Interviewer: The target is a bacterial DinB-like domain-containing protein.

Its sequence is: MRLVALLLALSLSGPVAAQHSHSATGHAMPGPQETGQSAFAAMAEIVALLRADPATDWANVDIAALRRHLVDMELLTMEAEVTRSVRPAGIRFEIRGAPRVLEAIRAMVPAHAPFLAAETGWEVTTEDLGDGVALLVDGDSDQIQGLGFFGLMTIGAHHQEHHLMMAKGAPPHH

The starting minibinder is: MSSPFSDLYWIGIRLFDFLQRKGPTKEEIDAEYKEAKDFFRENIGSEKALKNLDAQEKQLKKENA

Backbone model:
Amino acid sequence: MRLVALLLALSLSGPVAAQHSHSATGHAMPGPQETGQSAFAAMAEIVALLRADPATDWANVDIAALRRHLVDMELLTMEAEVTRSVRPAGIRFEIRGAPRVLEAIRAMVPAHAPFLAAETGWEVTTEDLGDGVALLVDGDSDQIQGLGFFGLMTIGAHHQEHHLMMAKGAPPHH
Amino acid sequence: MSSPFSDLYWIGIRLFDFLQRKGPTKEEIDAEYKEAKDFFRENIGSEKALKNLDAQEKQLKKENA
């Protein structure tokens, strides 16, 4: 369940490959995405990038690690319960979930918060709720409300680059 | 520093992993948040991110006192 905070929102946007699949069939409306279908679509995107890059070090590629991450992200997005309330200058989100995802929820939100703050310039605060975590975001209230919690978790995550680095298996600072 | 995206990924992983640990000492909290704050100060320069990390560190120290 590692990296869930940075990559949870990446699963919510719907995988590009699944949307490409629906585009290939023409006018079919995108249907509900199965967790496994979303993971395969995201993996297909990364596989295409790795195959197109002649410098890919195939001996270190670890698609299984990417898969485990994507499955963990999808599970969290399906089970997280989000409520929201208005703040004078923004929105407060409270995120709770079943015991099996609770620790990931409580770690993901604070781990992402500084990246969200850096990308937007908004005031971002987190509070531990014991049974969840609160995310307080002050800034452009209309945008914050429209994005919602899951939309906010995509900001500052650079999800394609993160998926690519995870698949490559190389940490930058060890 | 080779790539800002590689460094960003690494810092995010470290924070997430650290926040899932049980009962970190004040010393461990100091060390982890110093590294995160140094990264943001040196590579991004966001006052809002630094303010957030300072608040997180204080909150975590209170919770694990």
């Amino acid at each position: 369940m590692r990296l869930v905070a940075l990559l949870l929102a990446l699963s919510l946007s719907g995988p590009v490959a699944a949307q490409h699949s629906h585009s290939a069939t023409g006018h079919a409306m995108p249907g509900p995405q199965e967790t496994g279908q979303s993971a395969f679509a995201a993996m297909a995107e990364i596989v295409a990038l790795l195959r197109a890059d002649p410098a890919t070090d195939w001996a270190n590629v670890d698609i299984a690690a990417l898969r485990r991450h994507l499955v963990d992200m999808e599970l969290l997005t399906m089970e997280a319960e989000v409520t929201r309330s208005v703040r004078p200058a923004g929105i407060r989100f409270e995120i709770r979930g079943a015991p099996r995802v609770l620790e990931a929820i409580r770690a993901m939100v604070p781990a992402h918060a500084p990246f969200l703050a850096a990308e937007t310039g908004w005031e971002v605060t987190t509070e531990d709720l014991g049974d969840g975590v609160a995310l307080l975001v002050d800034g452009d209230s209309d945008q914050i409300q429209g994005l919602g919690f899951f939309g906010l978790m995509t900001i500052g995550a650079h999800h394609q680059e993160h998926h690519l680095m995870m698949a490559k298996g190389a940490p930058p600072h060890h | 520093m080779s790539s800002p995206f590689s460094d960003l990924y690494w810092i995010g992983i470290r924070l997430f992993d650290f926040l899932q640990r049980k009962g970190p000492t004040k010393e461990e909290i100091d060390a982890e948040y110093k590294e995160a704050k140094d990264f943001f100060r040196e590579n991004i320069g966001s006052e809002k991110a630094l303010k957030n990390l300072d608040a997180q560190e204080k909150q975590l120290k209170k919770e694990n006192a």

Designer: All structures and binding effects here are computed predictions, not experimental measurements.

Interviewer: How does the binder fare with Q20G, K51R and Q59T?

Designer: It ranks worse, so the start remains the working design. Glycine removes the side chain resting against target Ala107 and may also loosen the first helix. Arginine keeps the salt bridge to target Glu123, while threonine gives up faint contacts around target Glu127.

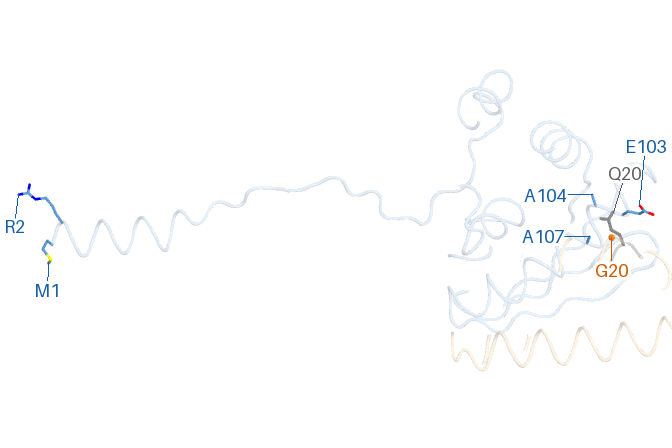
Q20G is shown near target Glu103 and Ala107, with the old side chain gray, the new one orange and target residues blue. In every panel, a dashed line is a polar contact in that particular model; only those that persist from model to model count as bonds in the text.

Interviewer: What about Y9F with S46A?

Designer: That is a large predicted loss. Phenylalanine keeps the tyrosine's contacts with target His162, Met165 and Met166, and alanine still meets target Ala118. Each edit removes a hydroxyl, but the small contact changes don't explain the drop.

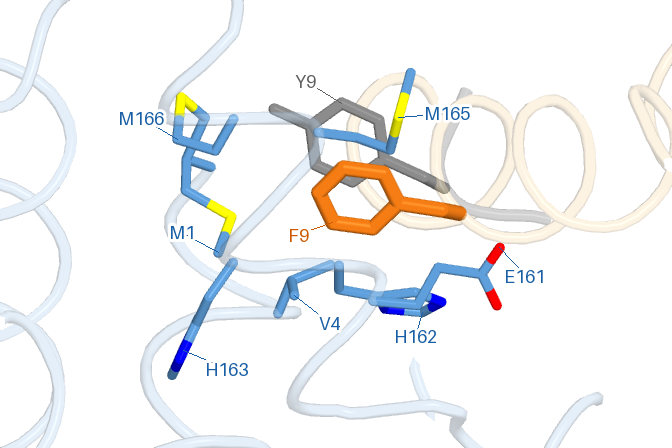
Y9F is shown with target Glu161, His162, Met165 and Met166.

Interviewer: And L19F with N52M?

Designer: Computed binding goes down sharply. Phenylalanine meets the same residues as leucine. Methionine lies along a target strand but loses the hydrogen bond from binder Asn52 to the backbone of target Val124, a plausible part of the cost.

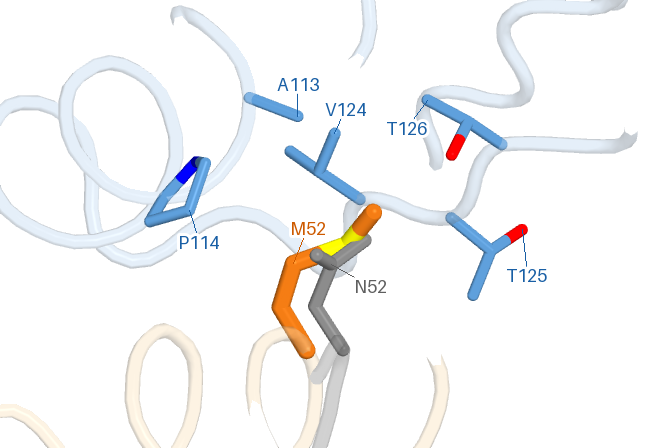
N52M is shown with target Pro114, Val124, Thr125 and Thr126.

Interviewer: What do Y9S and F16Y do?

Designer: They are expected to help, and both enter the working design. Binder Tyr16 stays against target Ala107 and Met108, reaches Met166, and hydrogen-bonds to Asp72 through its new hydroxyl. The smaller binder Ser9 only grazes the target, perhaps making room for binder Ile13, which now meets target His162 and Met165. Either edit could supply the gain.

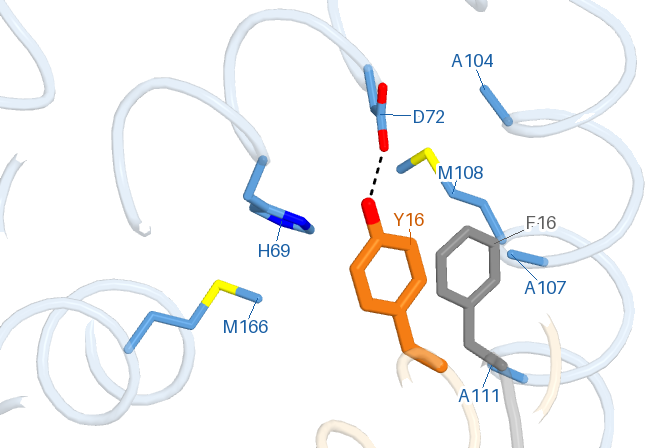
F16Y is shown with target Asp72, Ala107, Met108 and Met166.

Interviewer: How about F40W and A49E?

Designer: The variant ranks far worse, and its placement on the target is uncertain. Binder Phe40 and Ala49, on the second and third helices, normally cover target Pro114, Phe115 and Ala118 between them. A bigger ring and a charge probably fit that nonpolar patch poorly.

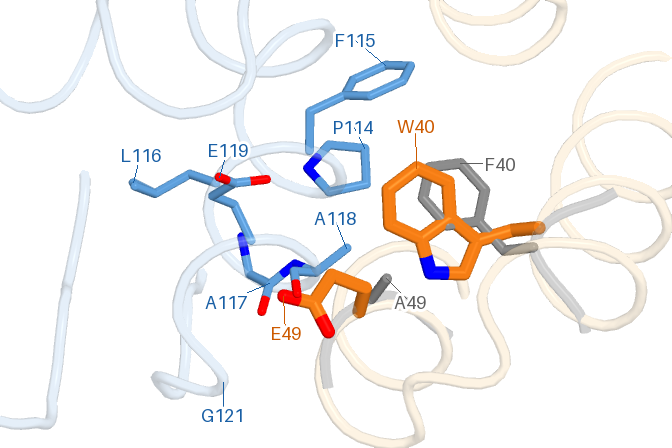
F40W and A49E are laid onto the earlier design's pose, near target Pro114, Phe115 and Ala118.

Interviewer: What happens with L8F and Q56L?

Designer: They are expected to hurt considerably. Phenylalanine keeps contact with target Phe115 and adds His158. Leucine, however, cannot reproduce the hydrogen bond from binder Gln56 to the backbone of target Pro110, so a polar anchor may be missing.

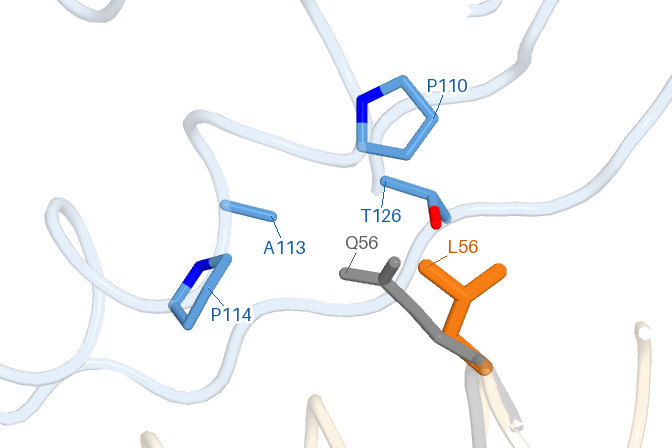
Q56L is shown with target Pro110 and Thr126.

Interviewer: And F5R, L8M and E63K together?

Designer: Computed binding goes up, and all three carry forward. Binder Glu63 sits beside the similarly negative target Asp128, and lysine turns that pairing into a salt bridge, though it lies near target Arg106. Binder position 5 shifts from target His158 to Glu161, and methionine keeps the contact with target Phe115. The charge reversal is an appealing explanation, but no variant isolates it.

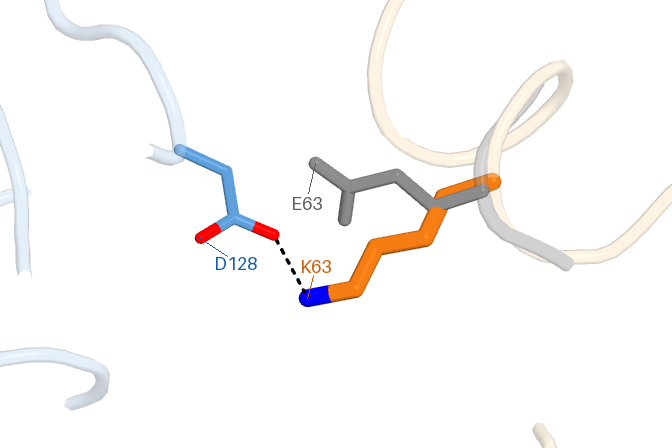
E63K is shown with target Asp128.

Interviewer: What comes of S6E with L19Y?

Designer: A large predicted loss. Binder Leu19 nestles against target Ala107, Pro110 and Ala111, whereas tyrosine retains only the proline, suggesting a poor fit for the ring. Glutamate leans on target Met165 but approaches the negative Glu161. This pair cannot separate their effects.

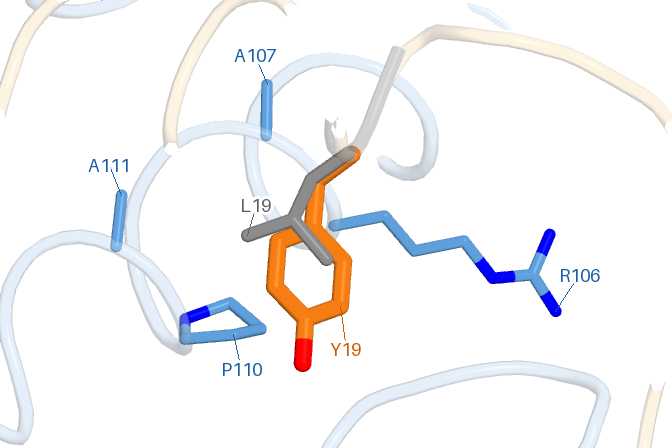
L19Y is shown with target Ala107, Pro110 and Ala111.

Interviewer: How do S9Y and N52A compare?

Designer: They rank worse than the working design. Alanine loses the hydrogen bond to the backbone of target Val124. The restored tyrosine touches target Met165 while binder Ile13 loses that contact, so the two may compete for space.

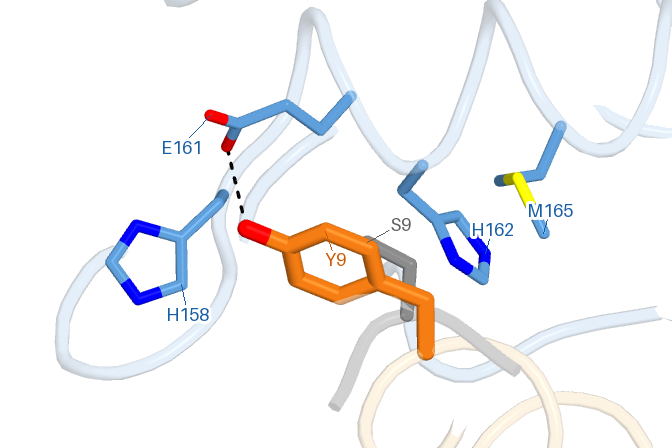
S9Y is shown with target His158, Glu161 and Met165.

Interviewer: Suppose S6E comes with G12H?

Designer: That is a predicted gain, and both join the working design. Where binder Gly12 hardly reaches the target, histidine fills the space against target Ala111, Phe115 and His162, and hydrogen-bonds to the last. This seems the likelier source of the gain, though binder Glu6 also contacts target Met165, despite the nearby like charge of target Glu161.

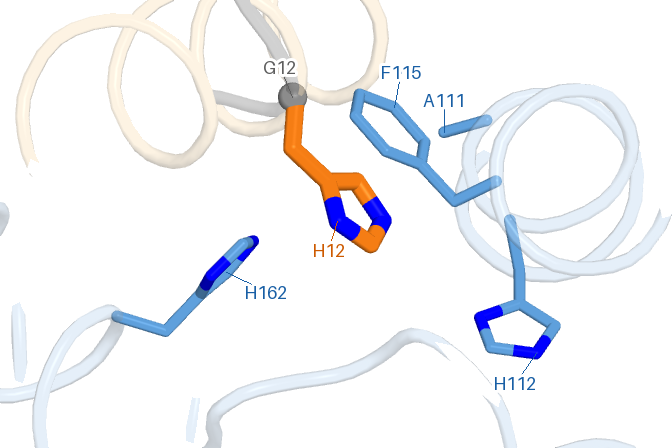
G12H is shown with target Ala111, Phe115 and His162.

Interviewer: What about L19Y, K48P and K51R?

Designer: Computed binding goes down. Tyrosine again loses target Ala107 and Ala111. Proline gives up binder Lys48's hydrogen bond to the backbone of target Gly121 and its contacts with target Trp122 and Glu123. Arginine preserves the salt bridge to that glutamate.

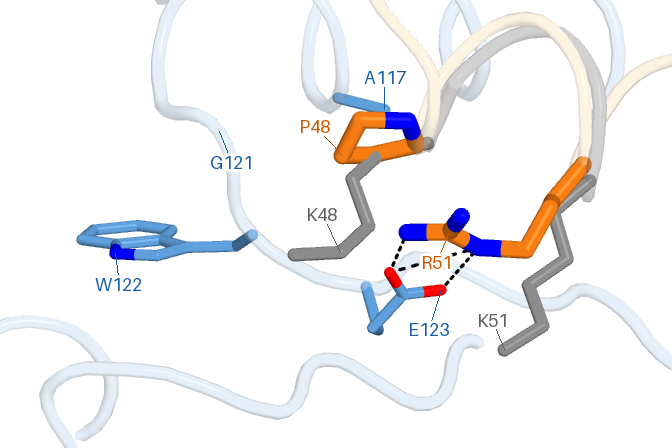
K48P and K51R are shown with target Gly121, Trp122 and Glu123.

Interviewer: And L19Y alongside A55S?

Designer: This variant also ranks worse. Binder position 55 goes from having no stable contact to brushing target Thr125. With so little changing there, the tyrosine's loss of both target alanines is the more probable cause.

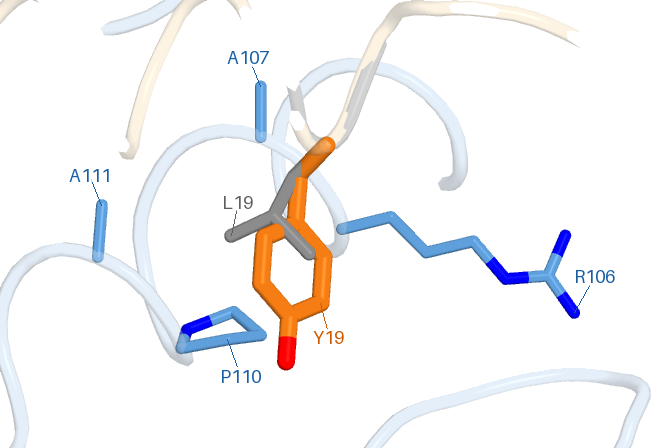
L19Y is shown with target Arg106, Ala107, Pro110 and Ala111.

Interviewer: What if L19Y and K48P come without the arginine?

Designer: They are still expected to hurt, so the loss doesn't require K51R. Tyrosine holds only target Pro110, and the new proline touches target Ala117 and Gly121 without replacing the lysine's hydrogen bond.

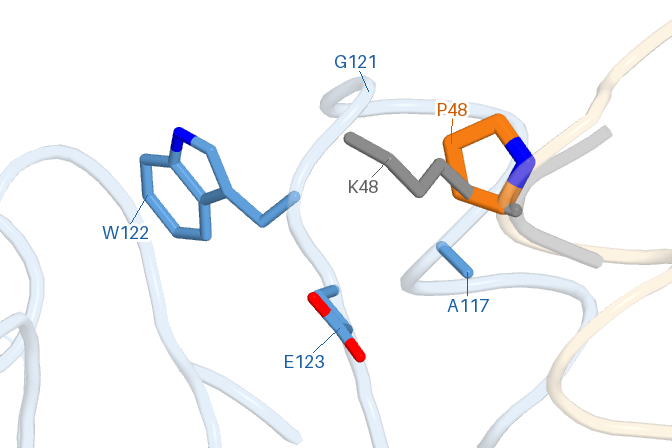
K48P is shown with target Ala117, Gly121 and Trp122.

Interviewer: How do Q20I and A49L fare?

Designer: They rank far worse. Both positions keep their target partners, but binder Phe40 and Ser46 lose target Ala118, and binder Lys48 loses its hydrogen bond to target Gly121. Leucine may act as a wedge where alanine lets the surfaces close.

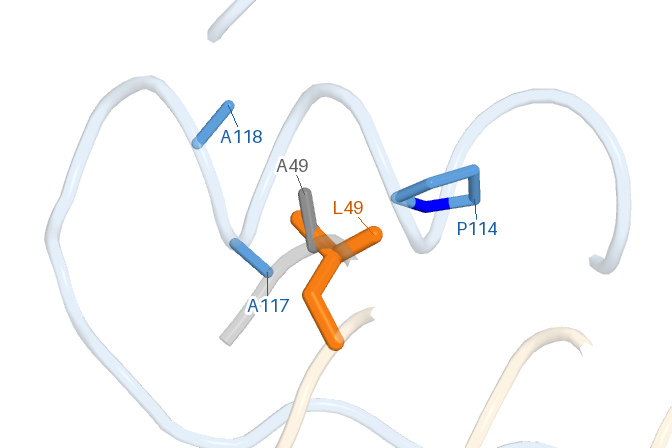
A49L is shown with target Pro114, Ala117 and Ala118.

Interviewer: What follows from W10Q and K51R?

Designer: Computed binding is about the same, and neither is kept. Binder position 10 trades target Pro171 for Met165, and arginine maintains the salt bridge to target Glu123. The tryptophan's large ring appears dispensable.

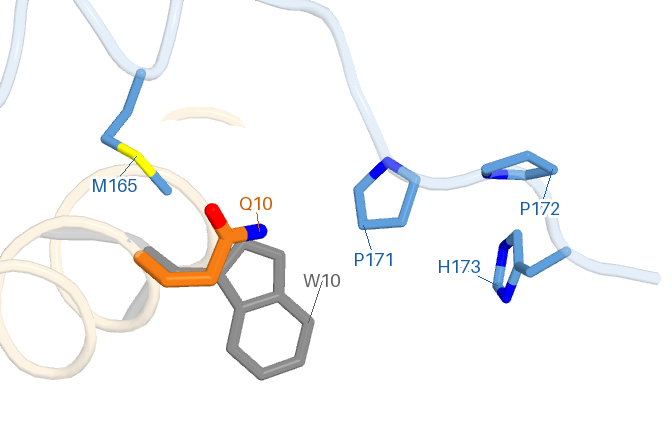
W10Q is shown with target Met165 and Pro171.

Interviewer: And S3T, W10Q and N52T?

Designer: The variant ranks about level, so the working design stands. Binder position 3 has no lasting target contact, and glutamine again meets target Met165. Unlike methionine or alanine, binder Thr52 preserves the hydrogen bond to the backbone of target Val124, suggesting that this bond matters more than which residue supplies it.

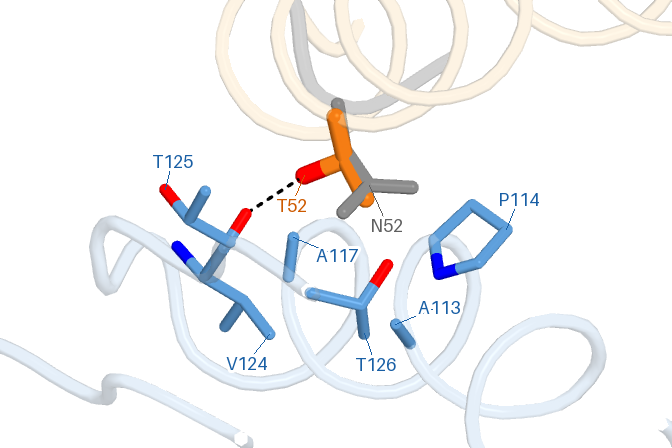
N52T is shown with target Ala113, Pro114 and Val124.

Interviewer: What do E6Q, I11K and A49K bring?

Designer: A steep predicted loss. Glutamine still touches target Met165, but binder Lys11 puts a charged residue against target Phe115 in place of isoleucine. Binder position 49 loses target Pro114, and its neighbours shed contacts too. Both bulk and charge could be responsible.

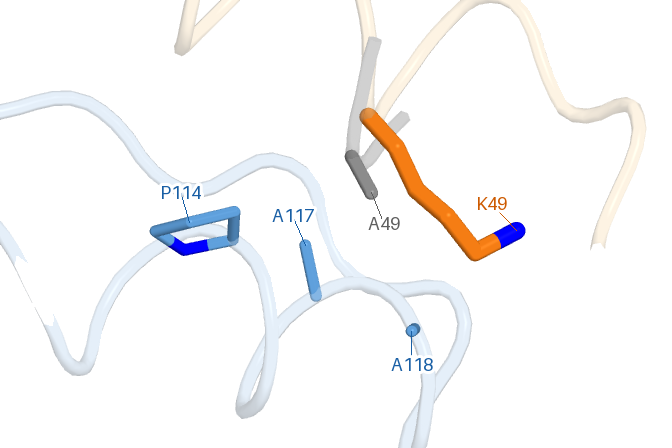
A49K is shown with target Pro114, Ala117 and Ala118.

Interviewer: How about S3T with K51R?

Designer: Predicted binding hardly moves, and neither carries forward. Threonine stays off the interface, and either positive side chain at binder position 51 pairs with target Glu123.

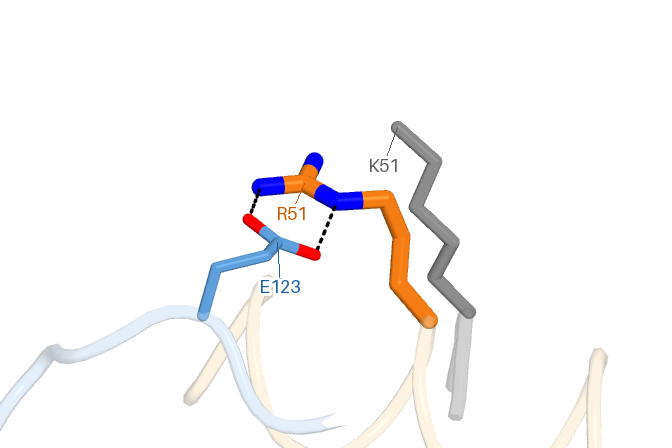
K51R is shown with target Glu123.

Interviewer: And M8I with L19D?

Designer: That ranks worse. Isoleucine, like methionine, rests against target Phe115. Aspartate gains a hydrogen bond to the backbone of target Ala111 but loses leucine's close fit with that residue and Pro110. The bond may not repay the cost of taking a charge out of water.

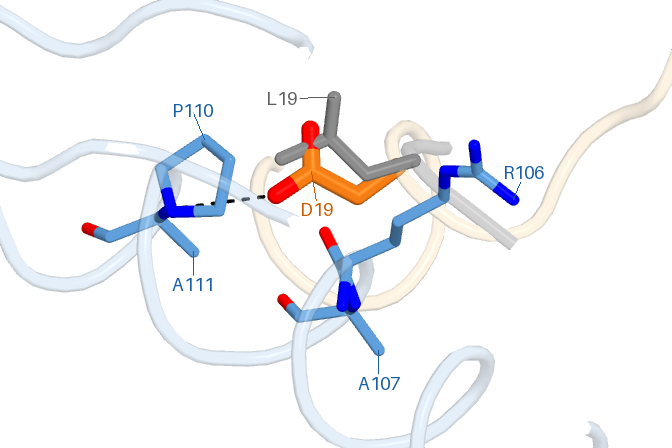
L19D is shown with target Ala107, Pro110 and Ala111.

Interviewer: Which design ranks best overall?

Designer: The one carrying F5R, S6E, L8M, Y9S, G12H, F16Y and E63K. It ranks far better than the start, and its interface is predicted with confidence.

Its sequence is: MSSPREDMSWIHIRLYDFLQRKGPTKEEIDAEYKEAKDFFRENIGSEKALKNLDAQEKQLKKKNA

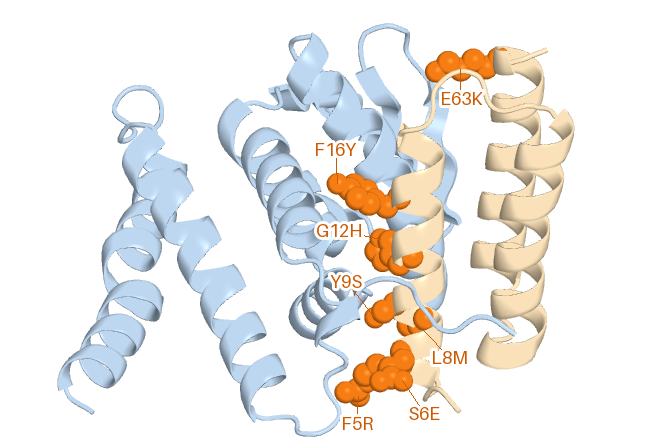
The final complex is shown with the target pale blue, the binder pale orange and the side chains that differ from the start as orange spheres.

Interviewer: So what does this target want from a binder?

Designer: The predictions favor close nonpolar contact supported by well-placed hydrogen bonds, although grouped edits make each residue's role an inference. On the binder's first helix, that means His12 filling the space by target His162, Tyr16 bonding to target Asp72 and His69, and Leu19 against target Ala107, Pro110 and Ala111. Binder Met8, Ile11, Phe40 and a small Ala49 cover the nonpolar surface around target Pro114, Phe115 and Ala118.

On the third helix, they favor side chains that donate hydrogen bonds to the target's backbone: binder Lys48, asparagine or threonine at 52, and Gln56. Positive charges at binder positions 51 and 63 complement target Glu123 and Asp128.

They disfavor variants with bulk or charge at binder position 49, an aromatic or acidic residue at 19, or side chains that give up those backbone bonds. A small residue appears preferable at binder position 9, while positions 3 and 10 tolerate the edits tried.